# Varying a minibinder against a PD(D/E)XK endonuclease domain

The target was a PD(D/E)XK endonuclease domain-containing protein from Acidimicrobiales.

Target sequence: MRHHTKDKGDLATAQVQVDLIERGALVLLPLTEHAPFDLVAYMNAAFFRIQVKYRATSRGVLPVHFRSVWSDRHGVHAKPMERAEVDILAIYSPETRHCYYLNPVDFAASVSLRLDPPKNGQLANVLFADDFTTFPPRPLSRTPGDD

Starting binder sequence: QSKKEKEIEKQIKELKKQLKELAKELEKIKNGDDKERAKAKAIFIQLQQKYNAIILSVIMADNGIALLEKFLPSFKKAQKILAIIALRLYSQ

In silico complex, binder last:
Amino acid sequence: MRHHTKDKGDLATAQVQVDLIERGALVLLPLTEHAPFDLVAYMNAAFFRIQVKYRATSRGVLPVHFRSVWSDRHGVHAKPMERAEVDILAIYSPETRHCYYLNPVDFAASVSLRLDPPKNGQLANVLFADDFTTFPPRPLSRTPGDD
Amino acid sequence: QSKKEKEIEKQIKELKKQLKELAKELEKIKNGDDKERAKAKAIFIQLQQKYNAIILSVIMADNGIALLEKFLPSFKKAQKILAIIALRLYSQ
Repeated sequence: MRHHTKDKGDLATAQVQVDLIERGALVLLPLTEHAPFDLVAYMNAAFFRIQVKYRATSRGVLPVHFRSVWSDRHGVHAKPMERAEVDILAIYSPETRHCYYLNPVDFAASVSLRLDPPKNGQLANVLFADDFTTFPPRPLSRTPGDD
Repeated sequence: QSKKEKEIEKQIKELKKQLKELAKELEKIKNGDDKERAKAKAIFIQLQQKYNAIILSVIMADNGIALLEKFLPSFKKAQKILAIIALRLYSQ
């Protein structure tokens, strides 16, 4: 187990695959590792290109980032996710053992999903992971003045 | 065409047989036998690629969505076996 990151990614993809199968989807996997997504779900006569991420929680928060990261002989690189090439971001949490589904178009560079209510009782502008367990994910409404 | 459909049926049937055989071999592998698990993982990757290739050939055919819908129950059965094997290989 020299590079645990690959094993975690494979586990997350397998867990998302099982979750999607249980929801009645047909799951397809791309033939190459160069695709901008890890799998495709076919459900209700529609195709969804899905990128899968393994994310550990930190202090009751599930951190979500919308970027691609790779390494080559020139170092470590990152770029924003190609939102025209990915329909859904799927997050597997090893702590909850649940899959969470987000529409990347609803978010900027990142979002934090809380697993528990904040102790100070402040609920305004808080996003909860439990609201992202549906597939396909519901569009997140934006109201005037949220920007 | 019925000829294309019969070929797809044959490919799915062969894949399911190979997947069931791999699942049985995986049950026989003792905990800690990393060499045998690595062999099973390599076979699984090949079968997963075969599954993908069959589905891609269906989607790329004329009326590919209709053809996919016709074979959907068979593909769903195959992918359930794939998922069980994947969880056993990647959870340990």

All structures and effects on binding described here were predicted by computation, and none was measured.

## 1. Positions 56 and 65

The first variant changed binder leucine 56 to lysine and isoleucine 65 to aspartate. Leu56, in helix 2, had grazed the target's Leu31, while Ile65, in helix 3, lay against its Phe47. The pair was predicted to destabilize the complex, and the starting design remained the baseline. No reliable pose emerged. Charges beside hydrophobic groups are costly to bury, which may explain the loss.

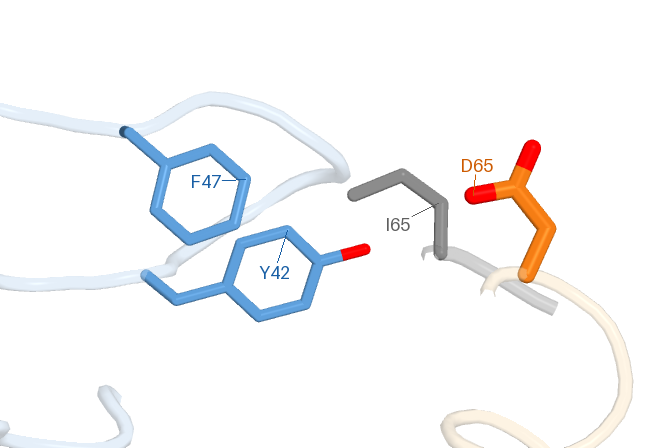
Isoleucine 65 to aspartate near Tyr42 and Phe47, with the old side chain gray, the new one orange and target residues blue. Dashes in these pictures mark polar contacts in a single prediction; the text counts only contacts that most of the models share.

## 2. Positions 56 and 84

Binder leucine 56 was changed to tyrosine, and isoleucine 84 to alanine. Leu56 had only brushed the target's Leu31, and Ile84 had no lasting contact. The modelled interface improved greatly, and this variant became the baseline. Tyr56 rested against Leu31 and hydrogen-bonded to the backbone of target Leu29, while Ala84 stayed out of contact. The tyrosine's reach and hydroxyl seemed the likelier source of the gain, although the changes were not separated.

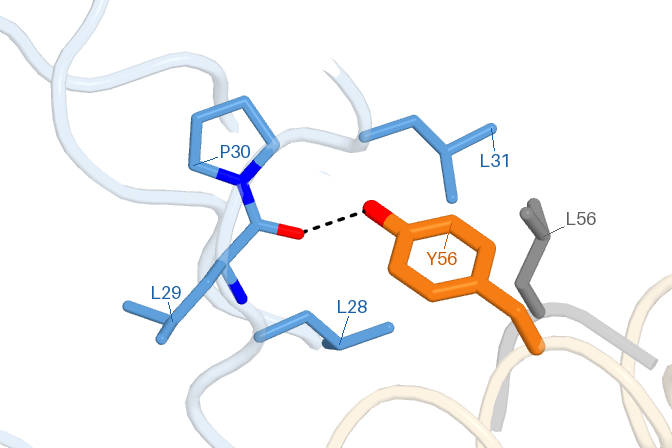
Leucine 56 to tyrosine beside target Leu28, Leu29, Pro30 and Leu31.

## 3. Positions 52 and 68

Next came binder asparagine 52 to leucine and leucine 68 to tyrosine. Asn52 had touched the target's Leu29 and hydrogen-bonded to its backbone, while Leu68 sat against target Leu26 and Tyr42. The combination was computed to be strongly unfavorable, and the binder could not be placed with confidence. A leucine side chain cannot replace that hydrogen bond, and tyrosine may have crowded position 68.

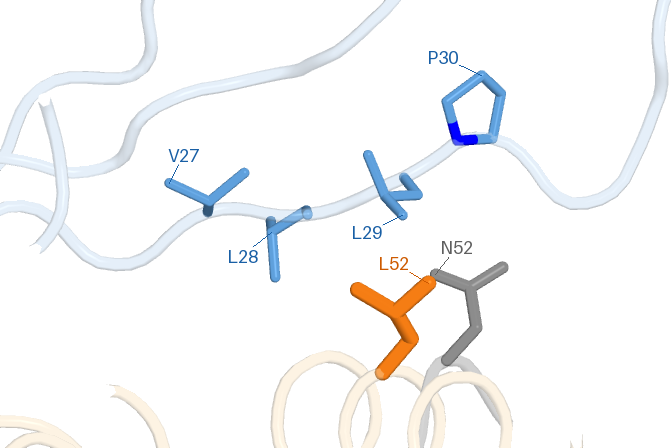
Asparagine 52 to leucine beside target Val27, Leu28, Leu29 and Pro30.

## 4. Position 56

This variant changed binder tyrosine 56 to serine, replacing the residue that touched the target's Leu31 and bonded to its Leu29 backbone. The modelled interface deteriorated. Ser56 made no persistent contact. Serine also carries a hydroxyl, but presumably holds it too close to the helix to reach the target loop, and it has no ring to cover Leu31.

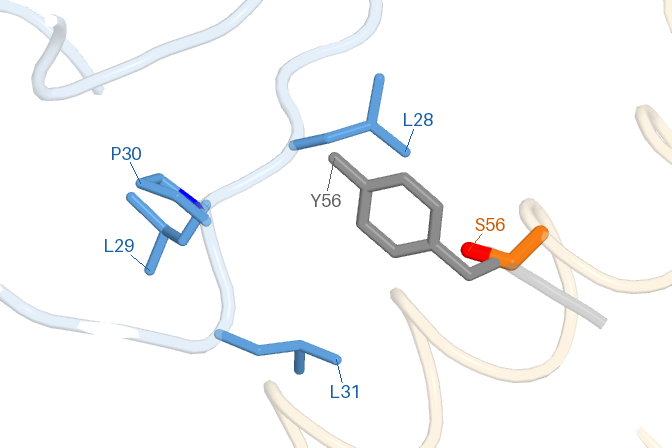
Tyrosine 56 to serine with the target stretch from Leu28 to Leu31.

## 5. Position 68

Binder leucine 68 to phenylalanine was tested alone, at the contact with target Leu26 and Tyr42. It was predicted to destabilize the complex severely and left no dependable pose. Since both residues are hydrophobic, shape was the likely problem. A poorly fitting ring here could also have accounted for variant 3, leaving the cost of its Asn52 change unknown.

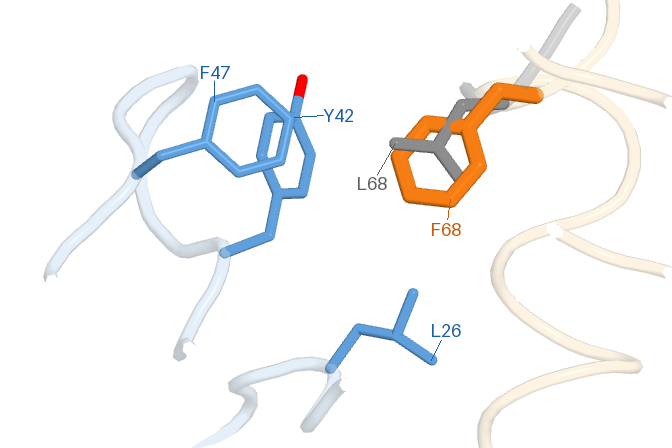
Leucine 68 to phenylalanine among target Leu26, Tyr42 and Phe47.

## 6. Positions 52 and 55

In binder helix 2, asparagine 52 was changed to histidine and isoleucine 55 to phenylalanine. Asn52 had bonded to the target's Leu29 backbone, and Ile55 leaned on its Leu28. The computed effect was highly unfavorable, with no convincing placement of the binder. Two rings a helical turn apart may have held the helix off the target, though either could have been responsible.

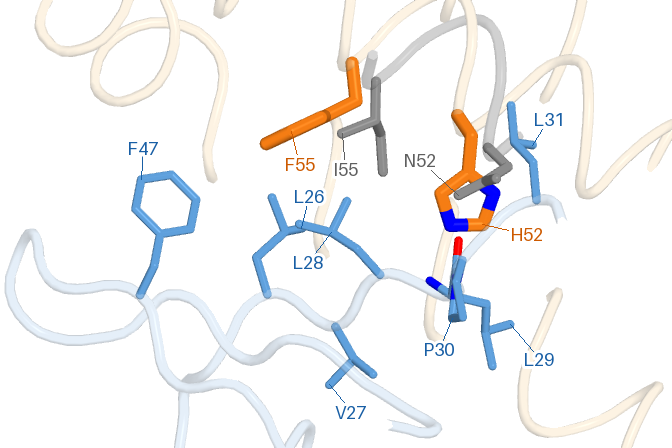
Asparagine 52 to histidine and isoleucine 55 to phenylalanine, with target Leu26 through Leu31 and Phe47.

## 7. Positions 59 and 72

The binder changes were isoleucine 59 to leucine and leucine 72 to alanine. Ile59 had skimmed the target's Leu28 and Phe47, while Leu72 touched its Leu26 and Tyr42. Together they were predicted to stabilize the complex, and both entered the baseline.

Leu59 settled against Leu28 and Phe47, and Ala72 kept only Leu26. Binder Lys76 gained contact with Leu26, while binder Gln79 gained contact with target Val27 but lost a hydrogen bond to the target's Ala25 backbone. Leucine's later branching may have filled its site better, or the smaller alanine may have let helix 3 reseat.

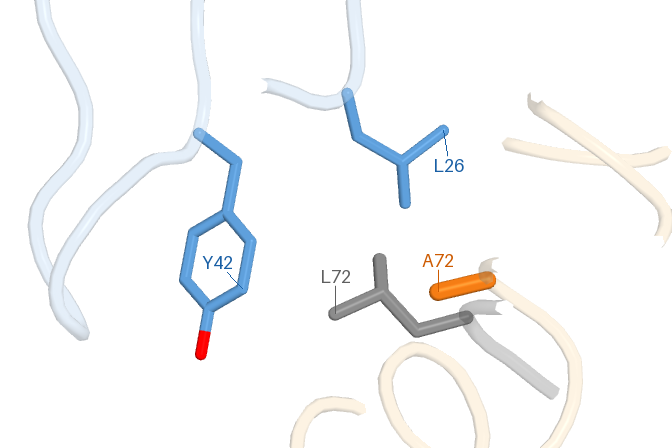
Leucine 72 to alanine beside target Leu26 and Tyr42.

## 8. Positions 59 and 86

Binder leucine 59 was changed to tyrosine, and alanine 86 to valine. Leu59 had bridged the target's Leu28 and Phe47, whereas Ala86 scarcely reached its Ala14. The modelled interface deteriorated sharply.

Tyr59 kept only Phe47, and Val86 met target Ala14 and Val18. Among other shifts, binder Gln48 gained a hydrogen bond to target Gln17, and binder Tyr56 lost contact with Leu31. The ring at 59 may have displaced helix 2, but the valine's share was unresolved.

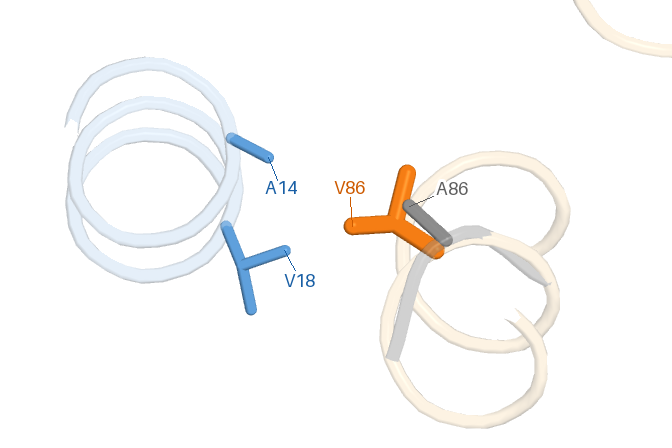
Alanine 86 to valine near target Ala14 and Val18, with the old binder laid onto the new pose.

## 9. Positions 87 and 90

This variant combined binder leucine 87 to valine with tyrosine 90 to lysine. Leu87 had contacted the target's Ala14 and Gln15, and Tyr90, in the terminal loop, lay over its Asp10 and Leu11. A large destabilization was predicted. Both replacements kept those partners, and Lys90 added a salt bridge to Asp10, so the contacts alone did not explain it. The ion pair may not have repaid the loss of nonpolar surface.

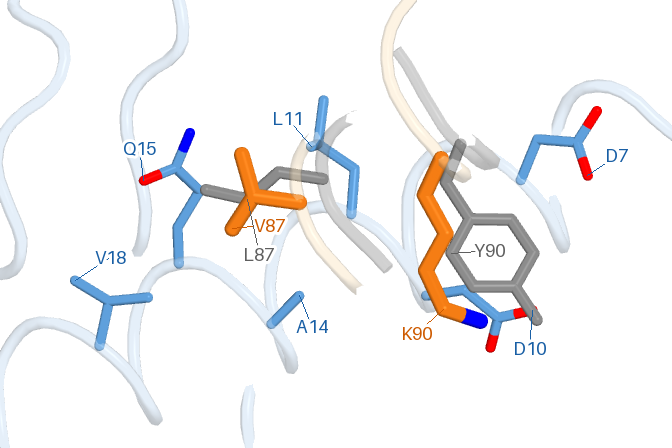
Tyrosine 90 to lysine and leucine 87 to valine, with target Asp7, Asp10, Leu11, Ala14, Gln15 and Val18.

## 10. Positions 90 and 92

At the binder's tail, tyrosine 90 was changed to leucine and glutamine 92 to methionine. Tyr90 had covered target Asp10 and Leu11, while Gln92 had no regular partner. The result was computed to be unfavorable. Leu90 touched the same residues and Met92 remained free, hinting that the tyrosine's broad face mattered.

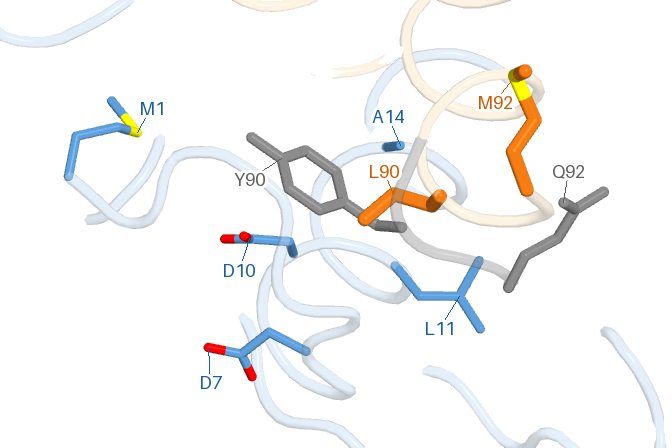
Tyrosine 90 to leucine and glutamine 92 to methionine, with target Met1, Asp7, Asp10, Leu11 and Ala14.

## 11. Positions 79 and 90

Binder glutamine 79 to leucine was paired with tyrosine 90 to threonine. Gln79 had touched the target's Ile21 and Val27 and hydrogen-bonded to the Val27 backbone, while Tyr90 lay on its Asp10 and Leu11. The modelled interface deteriorated. Leu79 added contact with target Leu26 but gave up the hydrogen bond, and Thr90 kept the tyrosine's partners. An unsatisfied backbone group, the missing ring, or both could have been the cause.

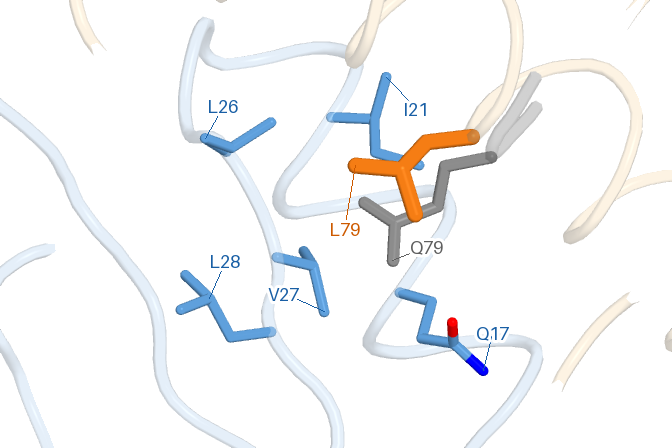
Glutamine 79 to leucine among target Gln17, Ile21, Leu26, Val27 and Leu28.

## 12. Positions 59 and 72

Here binder leucine 59 went to phenylalanine and alanine 72 to glycine. Leu59 had contacted target Leu28 and Phe47, and Ala72 target Leu26. These changes were predicted to destabilize the complex substantially. Like tyrosine before it, Phe59 kept Phe47 but lost Leu28. Gly72 hardly reached Leu26, and binder Leu68 lost target Tyr42. An ill-fitting ring and a helix loosened by glycine were both plausible causes.

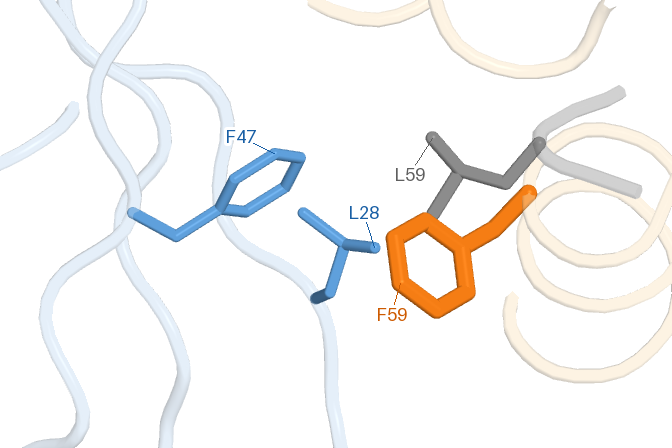
Leucine 59 to phenylalanine beside target Leu28 and Phe47.

## 13. Position 90

Binder tyrosine 90 to leucine was made alone, at the contact with target Asp10 and Leu11. It was computed to be unfavorable, although leucine retained both partners. This change was therefore enough to account for variant 10. An aromatic face probably covered this patch of target helix better than a branched aliphatic group did.

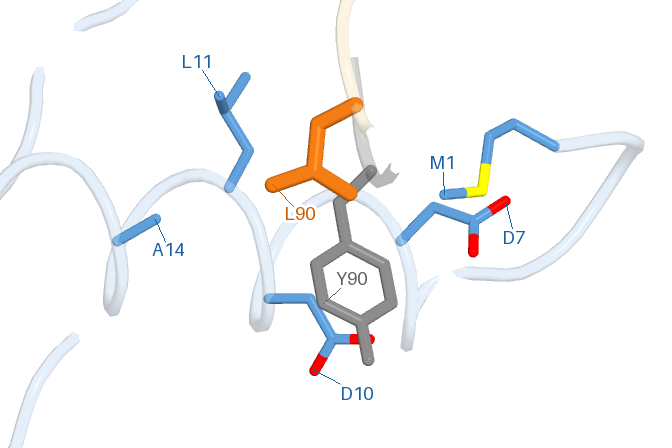
Tyrosine 90 to leucine near target Met1, Asp7, Asp10, Leu11 and Ala14.

## 14. Position 72

Binder alanine 72, which touched the target's Leu26, was changed to glutamate. The modelled interface was essentially unchanged, and the baseline kept alanine. Glu72 still met Leu26, perhaps through its methylene groups with the charge facing solvent. Gains elsewhere, including hydrogen bonds from binder Gln48 and Gln79, came with losses such as binder Lys76 leaving Leu26.

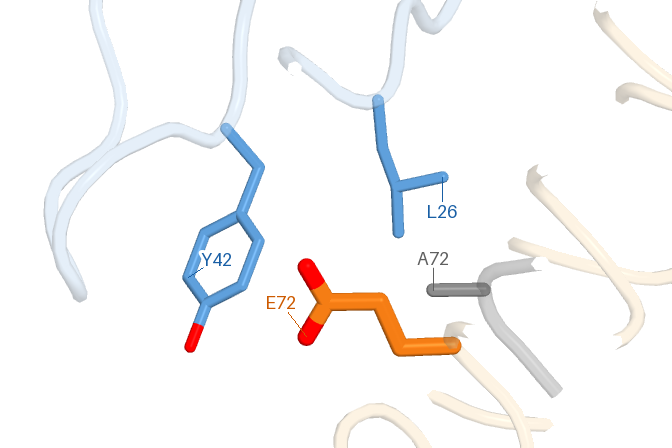
Alanine 72 to glutamate beside target Leu26 and Tyr42.

## 15. Position 56

This variant changed binder tyrosine 56 to isoleucine. In the current baseline, the tyrosine contacted target Leu28 and Leu31 and bonded to the Leu29 backbone. The prediction was a major destabilization. Ile56 only grazed Leu31, and binder Ala83 picked up target Gln17. Taken with serine, this suggested that neither a hydroxyl nor hydrophobicity sufficed without tyrosine's reach.

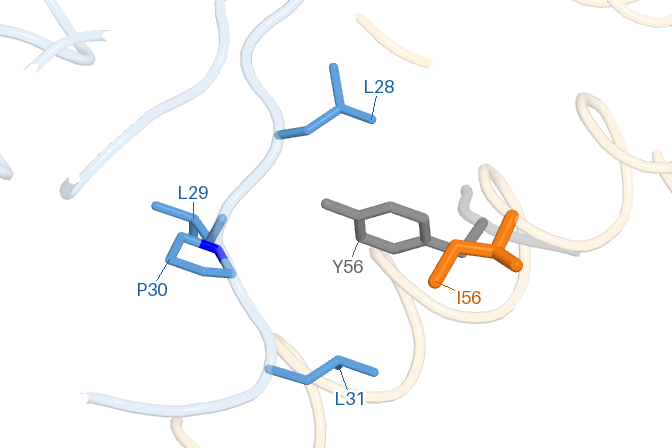
Tyrosine 56 to isoleucine facing target Leu28, Leu29, Pro30 and Leu31.

## 16. Positions 55 and 68

Binder isoleucine 55 was changed to tryptophan, and leucine 68 to threonine. Ile55 had rested on the target's Leu28, and Leu68 on its Leu26 and Tyr42. The modelled interface deteriorated markedly. Trp55 spread across target Leu26, Val27, Leu28 and Tyr42, while Thr68 kept only Tyr42. The indole may have wedged the surfaces apart, or threonine may have left a gap.

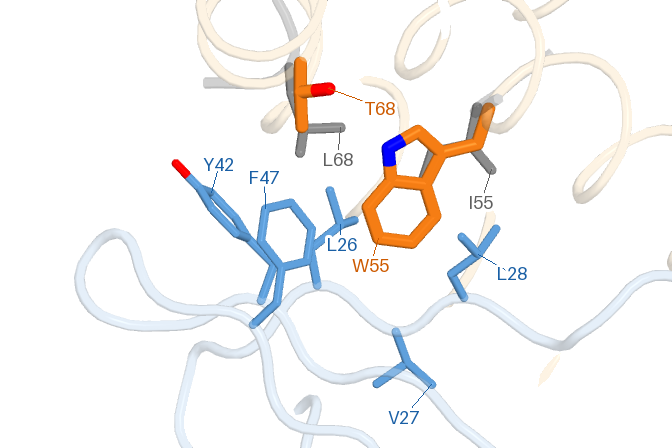
Isoleucine 55 to tryptophan and leucine 68 to threonine, with target Leu26, Val27, Leu28, Tyr42 and Phe47.

## 17. Positions 55 and 90

Binder isoleucine 55 to lysine accompanied tyrosine 90 to leucine. Ile55 had touched target Leu28, and Tyr90 target Asp10 and Leu11. The pair was computed to be very unfavorable, and no trustworthy pose was found. Leu90 alone had cost less, so the extra damage probably came from placing lysine's charge against a hydrophobic strand.

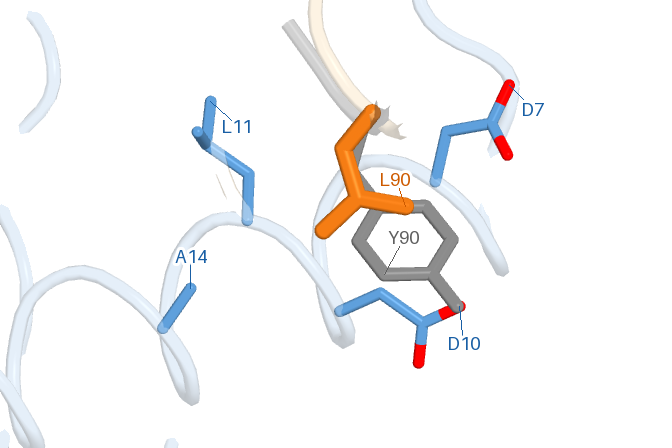
Tyrosine 90 to leucine with target Asp7, Asp10, Leu11 and Ala14.

## 18. Position 86

Binder alanine 86, in helix 3, was changed to leucine. The alanine had made only glancing contact with the target's Ala14. This change was predicted to stabilize the complex greatly and was carried into the baseline.

Leu86 nestled against target Ala14, Gln17 and Val18, probably filling space that alanine had left open. The pose also adjusted: binder Gln48 bonded to Gln17, Gln79 regained the target's Ala25 backbone, and Ala83 reached Val18. Binder Tyr51 lost its bond to the target's Val27 backbone, and Gln79 and Leu87 gave up packing against Val27 and Ala14, respectively. Valine had reached in the same direction in variant 8, but any benefit may have been masked by Tyr59.

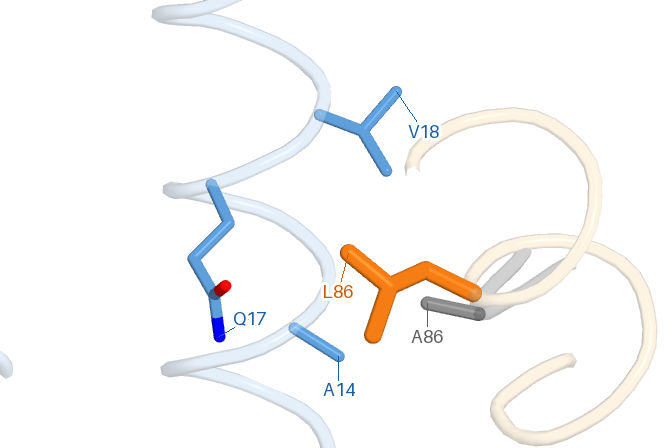
Alanine 86 to leucine against target Ala14, Gln17 and Val18, with the old binder laid onto the new pose.

## What the predictions favor

Variant 18 was the best design, with a confidently modelled interface greatly improved over the start. It carried leucine 56 to tyrosine, isoleucine 59 to leucine, leucine 72 to alanine, isoleucine 84 to alanine and alanine 86 to leucine.

Final binder sequence: QSKKEKEIEKQIKELKKQLKELAKELEKIKNGDDKERAKAKAIFIQLQQKYNAIIYSVLMADNGIALLEKFAPSFKKAQKILAAILLRLYSQ

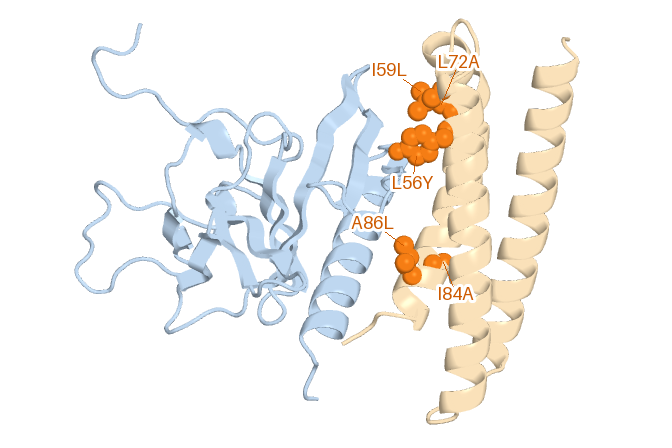
The whole final complex, with the target pale blue, the binder pale orange and the side chains that differ from the start as orange spheres.

Over the target's Leu26, Leu28, Tyr42 and Phe47, the predictions favored medium-sized aliphatic side chains: binder Ile55, Leu59, Ile65 and Leu68. Nearby position 72 accepted alanine or glutamate.

Along the target's backbone from Ala25 to Leu29, they favored hydrogen-bonding side chains of suitable reach. Binder Tyr56 had the clearest support, bonding to Leu29 while covering Leu28 and Leu31. Asn52 and Gln79 also bonded to this stretch, but were only replaced alongside other changes.

Against the target helix from Asp10 to Ile21, the predictions favored leucine at binder position 86 and tyrosine at 90, with Ala83 and Leu87 completing the contact.

They argued for avoiding shorter side chains at 56, the loss of the ring at 90, a ring at 68 and probably a charge at 55. Rings at 55 or 59, a charge at 65 and glycine at 72 were also suspect, though only on the evidence of paired changes.